Mutating a nanobody against a cyanobacterial helix-turn-helix protein

The target was a helix-turn-helix domain-containing protein from Nostocales, possibly a single domain of it. The site covered a short polar helix, the loop leading into the next helix, and a helical patch near the C-terminus.

Target sequence: MKLNSLGYSARPTLDNYSCQEIAQVLQLNFSTVTRWVKRGWLKATRRSARHYQIRRWHLKQFFENPPQSIKKRIAALDTEAINYLLGRKA

Starting nanobody: QVQLQESGGGLVQPGGSLRLSCAASGSTISGYGLGWYRQDPGKGRELVALITSEGSTIYAGSVKGRFTISRDNAKNTVYLEMSSLKPEDTAVYYCNAIGYNSSGGKYSFWGQGTQVTVSS

The predicted pose of the binder on its target:
């Protein structure tokens, strides 16, 4: 991590998402996304009782290597929405 | 229960600007995530911009810096201000509202669409 320019280089920051933002973009139930986090499949930092912060990097690893039990469900998600979340162009 | 009606589309020259509006009726939009999607013939809808119920905004990379989404809960309306328009922005633009029940289940509503054509 690089520090800011006031004496240090600024850390390159990956985009961070809430579970609600992910659910809204993917058009999913909020409970589906929170379940991914609670089962440890989608790594997140807990910011409060009901708010998680999910780094884009961890979301990428989740979509590229989903648990076997949900692989078909992940494959059926809107590819354009996934590309948006991961910073990809279609 | 929520009905959405888009307006403000039309024909515009490259480099031009448009403001799309989406008026909601049947329920207040406070508490909903609101978004704009666009669709080319024969393709699925792609996200253009989203404003969450908490006010966070998300933009597709292709429109970031050129488009601005906003909401006016008092007017029950969401807007998309589009500037520096390109021919690639030509599409039918759809408004979307998404909410969640207390169990975290989704419900969502779509408008009928408004055509935006960017052509010289």
């Amino acid at each position: 991590m690089k520090l800011n320019s006031l004496g240090y280089s600024a850390r390159p920051t990956l985009d961070n998402y809430s579970c609600q933002e992910i659910a809204q973009v993917l058009q999913l139930n909020f409970s589906t996304v929170t379940r991914w986090v609670k089962r440890g499949w989608l790594k997140a930092t807990r910011r409060s009782a009901r708010h998680y912060q999910i780094r884009r990097w961890h979301l990428k690893q989740f979509f590229e290597n989903p648990p076997q039990s949900i692989k078909k469900r992940i494959a059926a998600l809107d590819t354009e929405a996934i590309n948006y979340l991961l910073g990809r162009k279609a | 229960q929520v009905q959405l009606q888009e307006s403000g589309g039309g024909l515009v020259q490259p480099g031009g600007s448009l403001r799309l509006s989406c008026a909601a009726s049947g329920s207040t939009i406070s508490g909903y995530g609101l978004g704009w999607y666009r669709q080319d013939p024969g393709k699925g809808r792609e996200l253009v911009a989203l404003i969450t119920s908490e006010g966070s905004t998300i933009y597709a990379g292709s429109v970031k810096g050129r488009f601005t989404i906003s909401r006016d809960n008092a007017k029950n309306t969401v807007y998309l201000e589009m500037s520096s328009l390109k021919p690639e922005d030509t599409a039918v633009y759809y408004c979307n509202a998404i909410g969640y029940n207390s169990s975290g289940g989704k419900y969502s509503f779509w408008g009928q669409g408004t055509q935006v054509t960017v052509s010289s």

Nothing was measured here; all structures and effects came from a prediction model. Numbering runs sequentially along each chain, with no antibody scheme. Mutations were always in the nanobody, and each step was compared with the template, meaning the best design so far.

Step 1 was L50Q/Y59R in CDR2. L50 lay against target Q24 and V25, and the Y59 backbone hydrogen-bonded to target Y84. Against the template, predicted binding was weaker. The model could not place the variant reliably. A polar amide may have suited V25 less than leucine did, but either mutation could have been responsible.

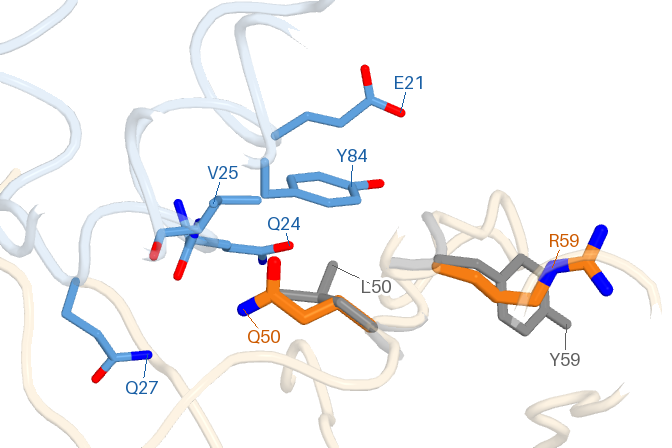
L50Q/Y59R overlaid on the earlier pose near target Q24, V25 and Y84, with old side chains gray, new ones orange and target residues blue. Throughout, dashed lines are the polar contacts of just the one model drawn; some don't hold up in repeat predictions, and the text doesn't count them.

Step 2 was K106I in CDR3. The lysine rested on target Q27 and L28, hydrogen-bonded to the Q27 backbone, and used its own backbone to bond to N29. If tested, K106I would be expected to fall behind the template. No convincing pose emerged. Isoleucine has no polar tip, and this loop probably preferred a long, flexible hydrogen-bond donor.

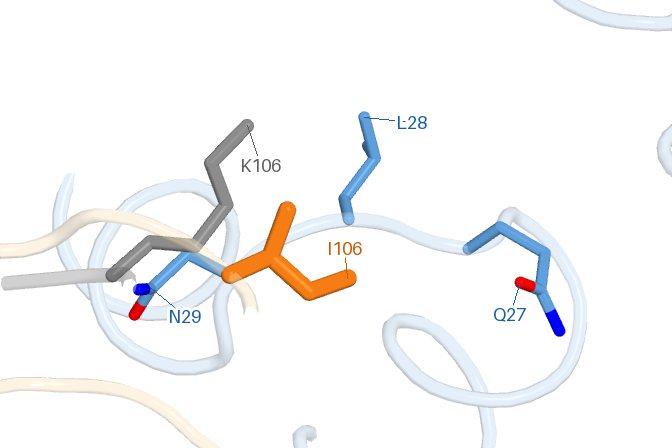
K106I beside target Q27, L28 and N29.

Step 3 tried G33P/L50F/S53R. G33 in CDR1 grazed target Q24, L50 packed against Q24 and V25, and S53 hydrogen-bonded to Q20. Binding dropped sharply, per the model, and the placement became uncertain. All three mutations added bulk facing one helix, so crowding was a plausible cause.

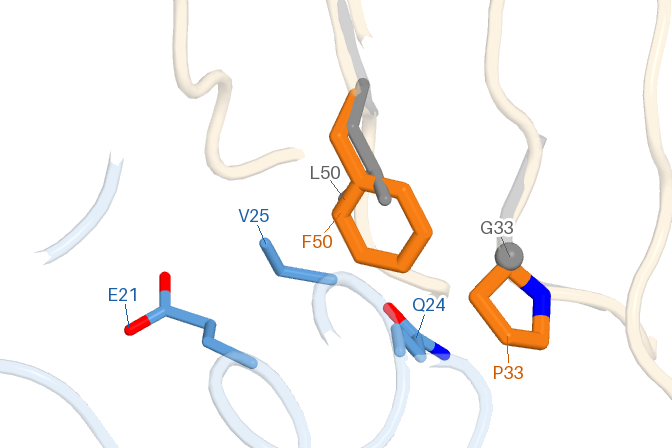
L50F and G33P overlaid on the earlier pose near target E21, Q24 and V25.

Step 4 was N96L, at a CDR3 asparagine that hydrogen-bonded to target Q27. The binder bearing it was predicted to engage about as tightly as the template. Leucine only brushed Q27, and the pose shifted: nanobody I58 and S70 picked up target A81 and Y8, respectively, while Y59 lost its bond to Y84. The asparagine's bond seemed dispensable, or was offset by these gains. The template stayed.

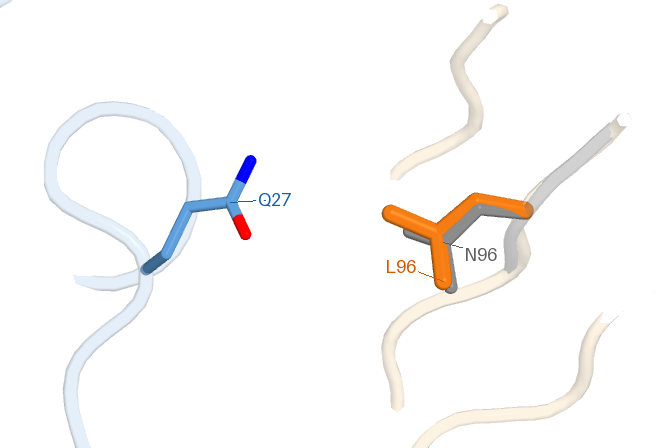
N96L near target Q27, with the old binder overlaid on the new pose.

Step 5 was L50F/I98L/G104N. L50 touched target Q24 and V25, I98 in CDR3 touched Q24 and Q27, and G104 paired backbone to backbone with F30 and S31. The predicted binding outlook was strongly negative, with no dependable pose. L50F had now appeared in two large losses, though never alone, and replacing the glycine could also have upset the backbone pairing.

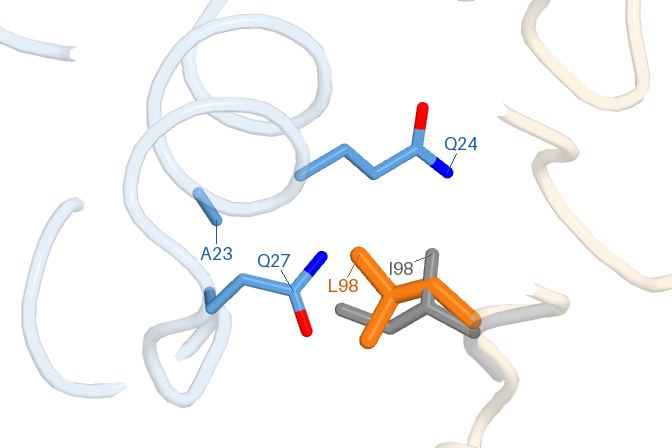
I98L overlaid on the earlier pose near target A23, Q24 and Q27.

Step 6 was T57P/I58F/K106R. In CDR2, T57 had no consistent contact and I58 sat against target E21 and Y84, while K106 held the Q27 to N29 loop. Honestly, this mutant looked like an improvement in the model, and it became the template.

The pose shifted. The P57 backbone took over from Y59 in bonding to target Y84, and F58 packed against E80, A81 and Y84. R106 hydrogen-bonded to Q27 and kept the backbone bond to N29. The backbones of nanobody G31 and G61 gained bonds to target Q20 and E80, respectively, while N96 lost its bond to Q27 and I98 left Q24. A broad aromatic ring plausibly suited the patch around Y84, and arginine preserved a long donor at 106, but the credit could not be divided.

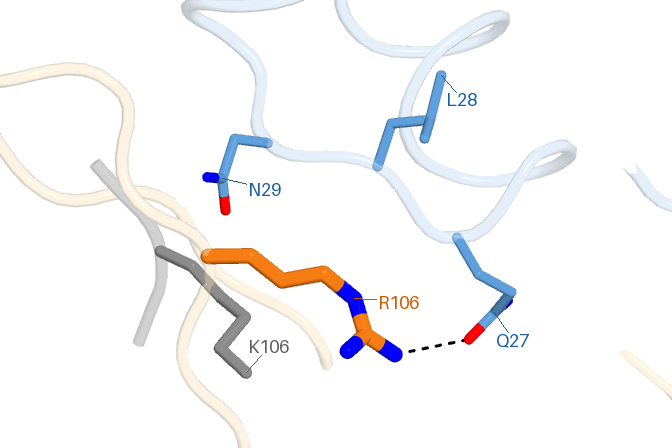
K106R beside target Q27, L28 and N29, with the old binder overlaid on the new pose.

Step 7 was S53V/E54Y/P57E, all in CDR2. The backbones of S53 and P57 bonded to target Q24 and Y84, respectively, and E54 lay against the like-charged E21. Versus the template, binding was computed to be weaker, and no pose was trustworthy. Any benefit from relieving the charge repulsion was apparently outweighed, perhaps by added bulk or the loss of proline.

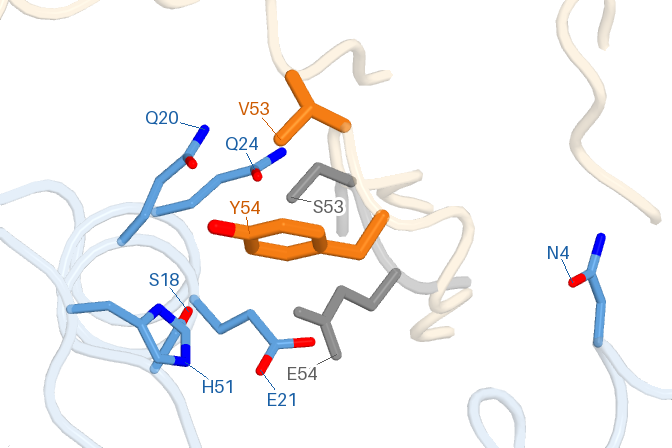
E54Y and S53V near target Q20, E21 and Q24.

Step 8 was L50D/S56H/F58N. L50 packed against target V25, S56 skimmed L14, E21 and Y84, and F58 covered E80, A81 and Y84. In a test, this variant would be expected to land far behind the template. It found no settled pose. Two hydrophobic contact residues had turned polar, which probably cost packing, although S56H could have contributed.

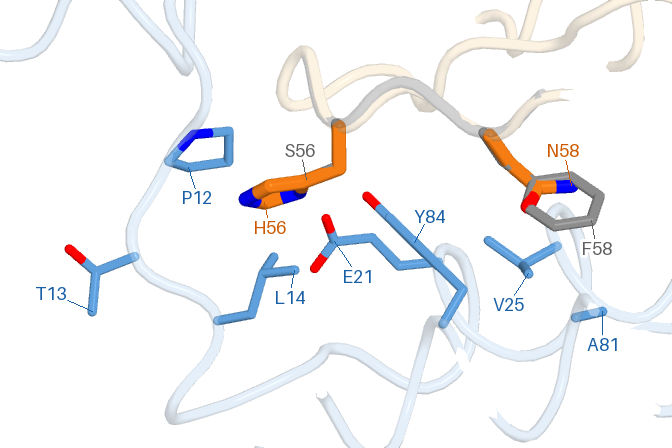
S56H and F58N overlaid on the earlier pose near target L14, E21, A81 and Y84.

Step 9 tried P57I, where the proline's backbone bonded to target Y84. Binding held steady, per the model. Isoleucine made the same bond, suggesting that the ring itself was not essential. Nanobody T52 gained packing on target Q24, while the bonds from G31 to Q20 and from R106 to Q27 disappeared. The template kept proline.

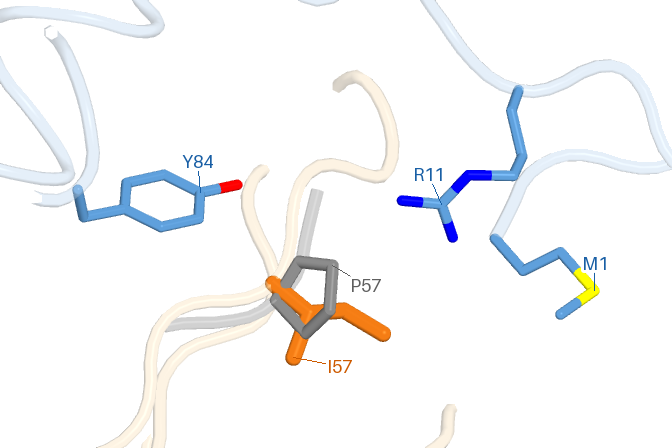
P57I near target M1, R11 and Y84.

Step 10 was Y100L. This CDR3 tyrosine nestled among target Q20, A23, Q24, N29 and F30 and hydrogen-bonded to the backbones of A23, Q24 and L28. The leucine-bearing binder was predicted to engage far less tightly than the template, and could not be positioned with confidence. Leucine lacks both the ring and the hydroxyl, so it presumably neither filled this niche nor satisfied its backbone groups.

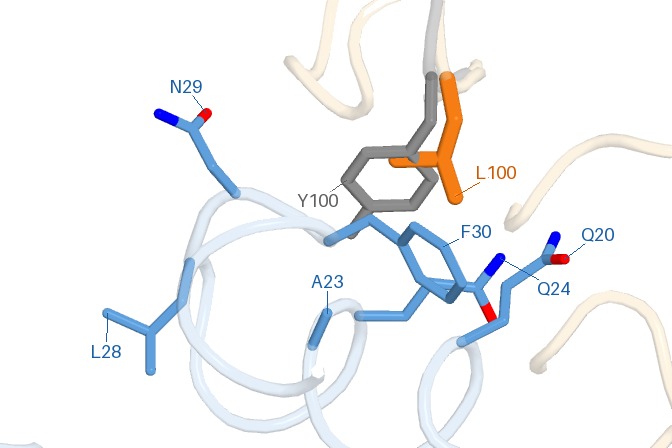
Y100L among target Q20, A23, Q24, L28, N29 and F30.

Step 11 was Y32W/G104Y/G105D. Y32 in CDR1 and G105 in CDR3 lightly touched target Q24 and N29, respectively, and G104 paired with the F30 and S31 backbone. The modelled outlook for binding was very poor, with no clear pose. Losing adjacent glycines may have kept CDR3 from approaching closely, though Y32W was not tested separately.

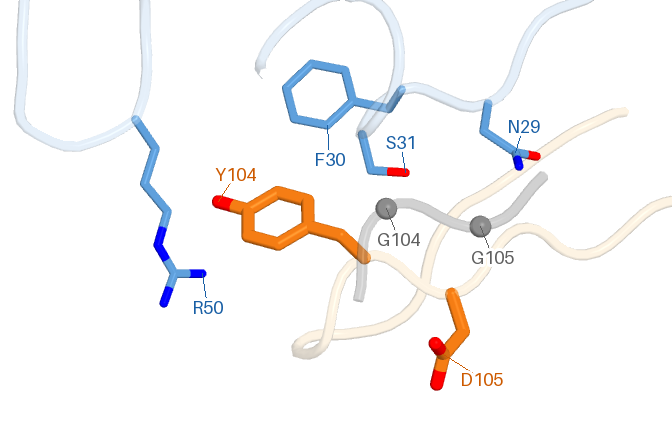
G104Y and G105D overlaid on the earlier pose near target N29, F30 and S31.

Step 12 was G33A, at the CDR1 glycine that grazed target Q24. Frankly, the prediction looked like a step forward, and this became the template. A33 packed against Q24, although nanobody G31 lost its bond to Q20 and L50 its packing on V25. A methyl group probably filled a small gap. Proline here had been part of a large loss, but alongside other mutations.

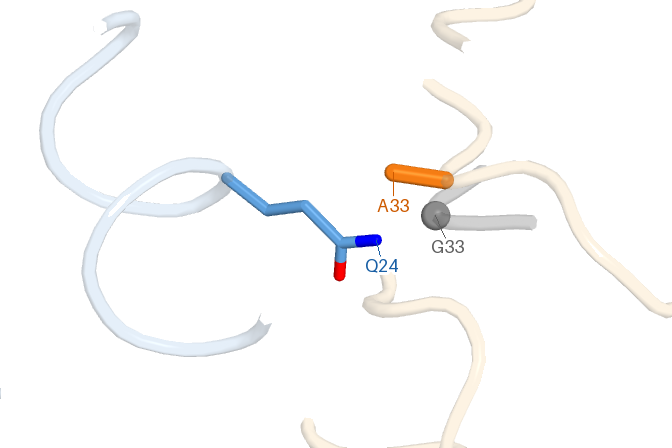
G33A beside target Q24.

Step 13 was I98V/S103R in CDR3. I98 no longer had a regular contact, and S103 only brushed target S31. Compared with the template, predicted binding was stronger, so both mutations were carried forward. V98 still made no lasting contact and R103 still only brushed S31, so the contacts did not explain the gain.

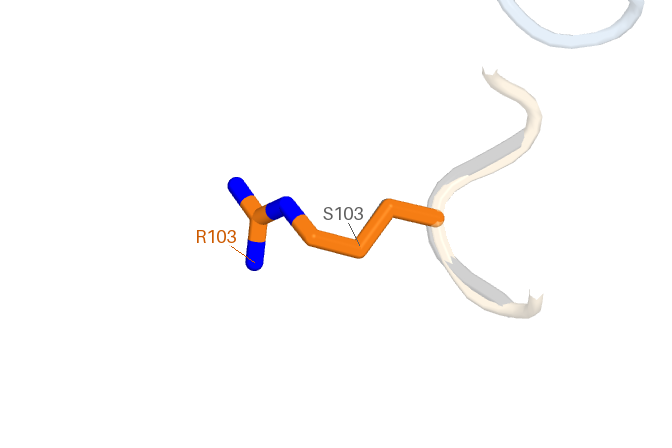
S103R, with no target residue close enough to draw.

Step 14 was G104V, changing only the glycine that paired with the target F30 and S31 backbone. If tested, it would be predicted to trail the template. The pairing vanished and the pose moved. Nanobody Y100 lost its bonds to target A23 and Q24 and its packing on Q24, and new bonds from Y100 to S31 and E54 to S18 evidently did not compensate. Glycine probably allowed a close fit that side chains hindered, consistent with the losses involving G104N and G104Y.

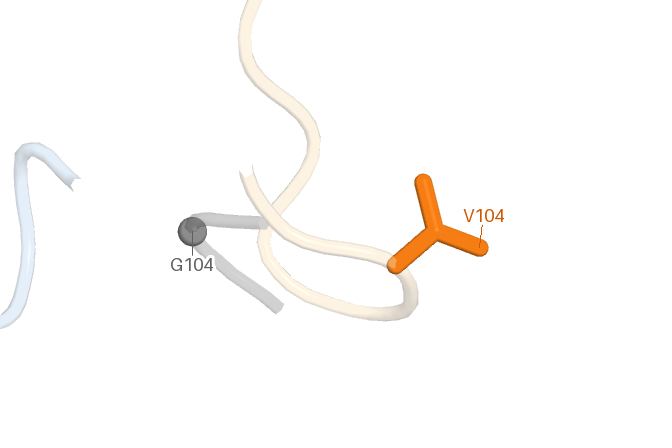
G104V with the old binder overlaid on the new pose and no target residue close enough to draw.

Step 15 tried T52I, at a CDR2 threonine packed against target Q24. Binding fell steeply, per the model, leaving no credible pose. The larger isoleucine may have crowded the helix, or the hydroxyl may have helped shape CDR2.

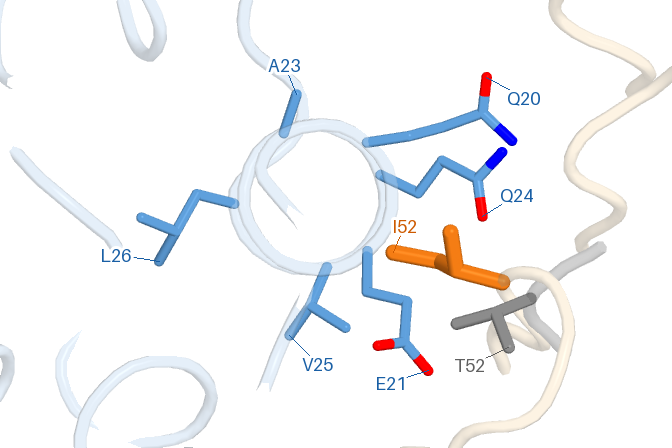
T52I overlaid on the earlier pose near target Q20, E21, Q24 and V25.

Step 16 was N101D, at a CDR3 position with no persistent target contact. The binder carrying it was computed to engage about as tightly as the template. Aspartate also stayed clear of the target, which probably explained why its charge mattered little. It was not kept.

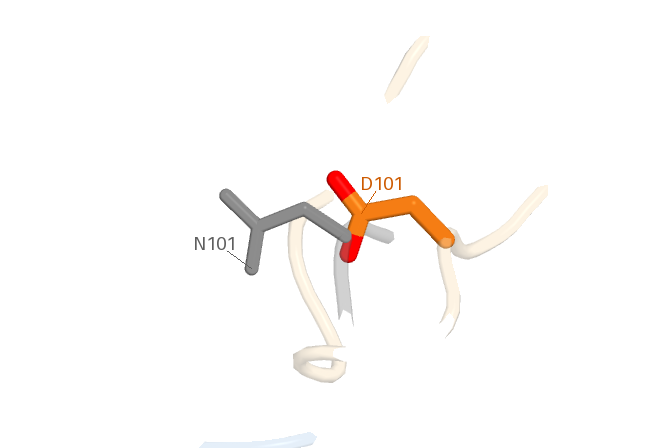
N101D, with no target residue close enough to draw.

Step 17 was S53T/Y100F/R106M. S53 hydrogen-bonded to target Q20 and Q24, Y100 bonded to the backbone in its niche, and R106 lay along Q27, L28 and N29. The binding forecast was heavily negative, and the model settled on no pose. Losing the tyrosine hydroxyl and the polar tip at 106 fitted the earlier single-mutation losses, but no mutation here was isolated.

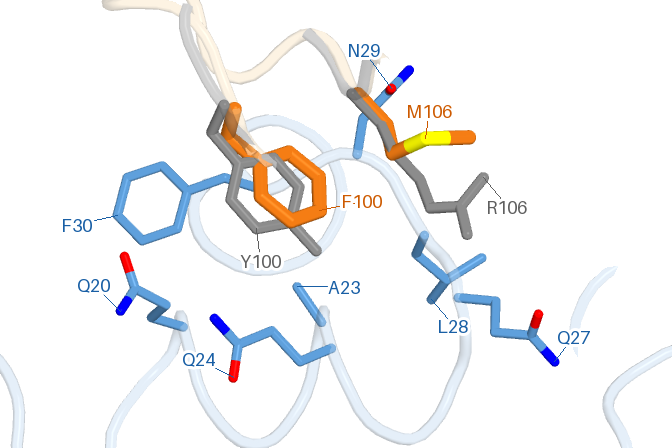
Y100F and R106M overlaid on the earlier pose near target A23, Q24, Q27, L28 and N29.

Step 18 was S53I/P57E/F58L. S53 bonded to target Q20 and Q24, the P57 backbone bonded to Y84, and F58 packed against E80, A81 and Y84. Honestly, the mutant looked like a step backward in predicted binding. I53 packed on Q24 and kept the backbone bond, but lost the serine's other hydrogen bonds. E57 hardly reached Y84, and L58 touched the same residues as phenylalanine. The missing bonds or the smaller side chain at 58 may have been the cost.

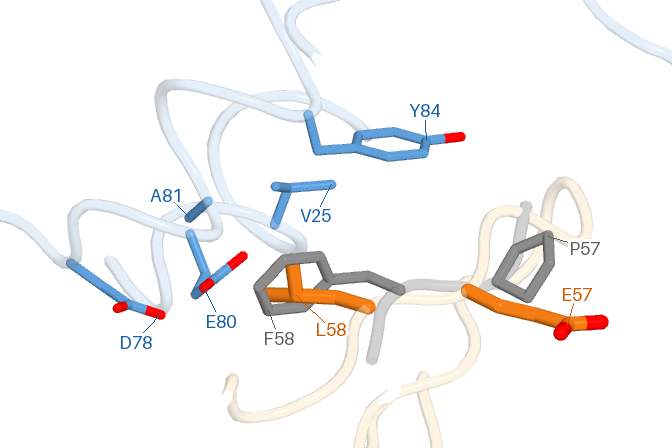
F58L and P57E near target E80, A81 and Y84.

The best design came from step 13 and carried G33A/T57P/I58F/I98V/S103R/K106R. Its predicted binding was far better than the starting nanobody's, with moderate confidence in the modelled interface.

Final nanobody: QVQLQESGGGLVQPGGSLRLSCAASGSTISGYALGWYRQDPGKGRELVALITSEGSPFYAGSVKGRFTISRDNAKNTVYLEMSSLKPEDTAVYYCNAVGYNSRGGRYSFWGQGTQVTVSS

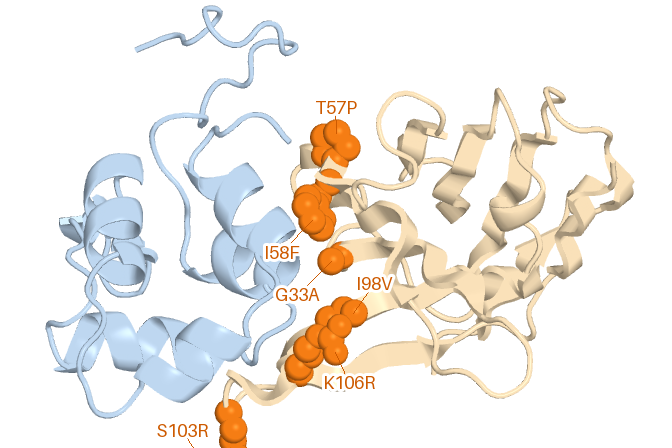
The final complex, with the target pale blue, the binder pale orange and side chains that differ from the start as orange spheres.

In CDR3, the predictions favored tyrosine at 100 between target A23 and F30, glycine at 104 for backbone pairing with F30 and S31, and a long basic residue at 106 along Q27 to N29. Framework Y37 also bonded to Q27, but was never varied. Facing target Q24, they favored small residues: alanine at 33, threonine at 52 and, on evidence from combined mutations only, serine at 53.

Combined mutations likewise pointed to leucine at 50 against target V25 and phenylalanine at 58 against E80, A81 and Y84. Proline or isoleucine at 57 supported the backbone bond to Y84. The predictions argued against adding bulk beside Q24, putting a side chain at 104, making 50 and 58 polar together, or using aliphatic residues at 100 and 106.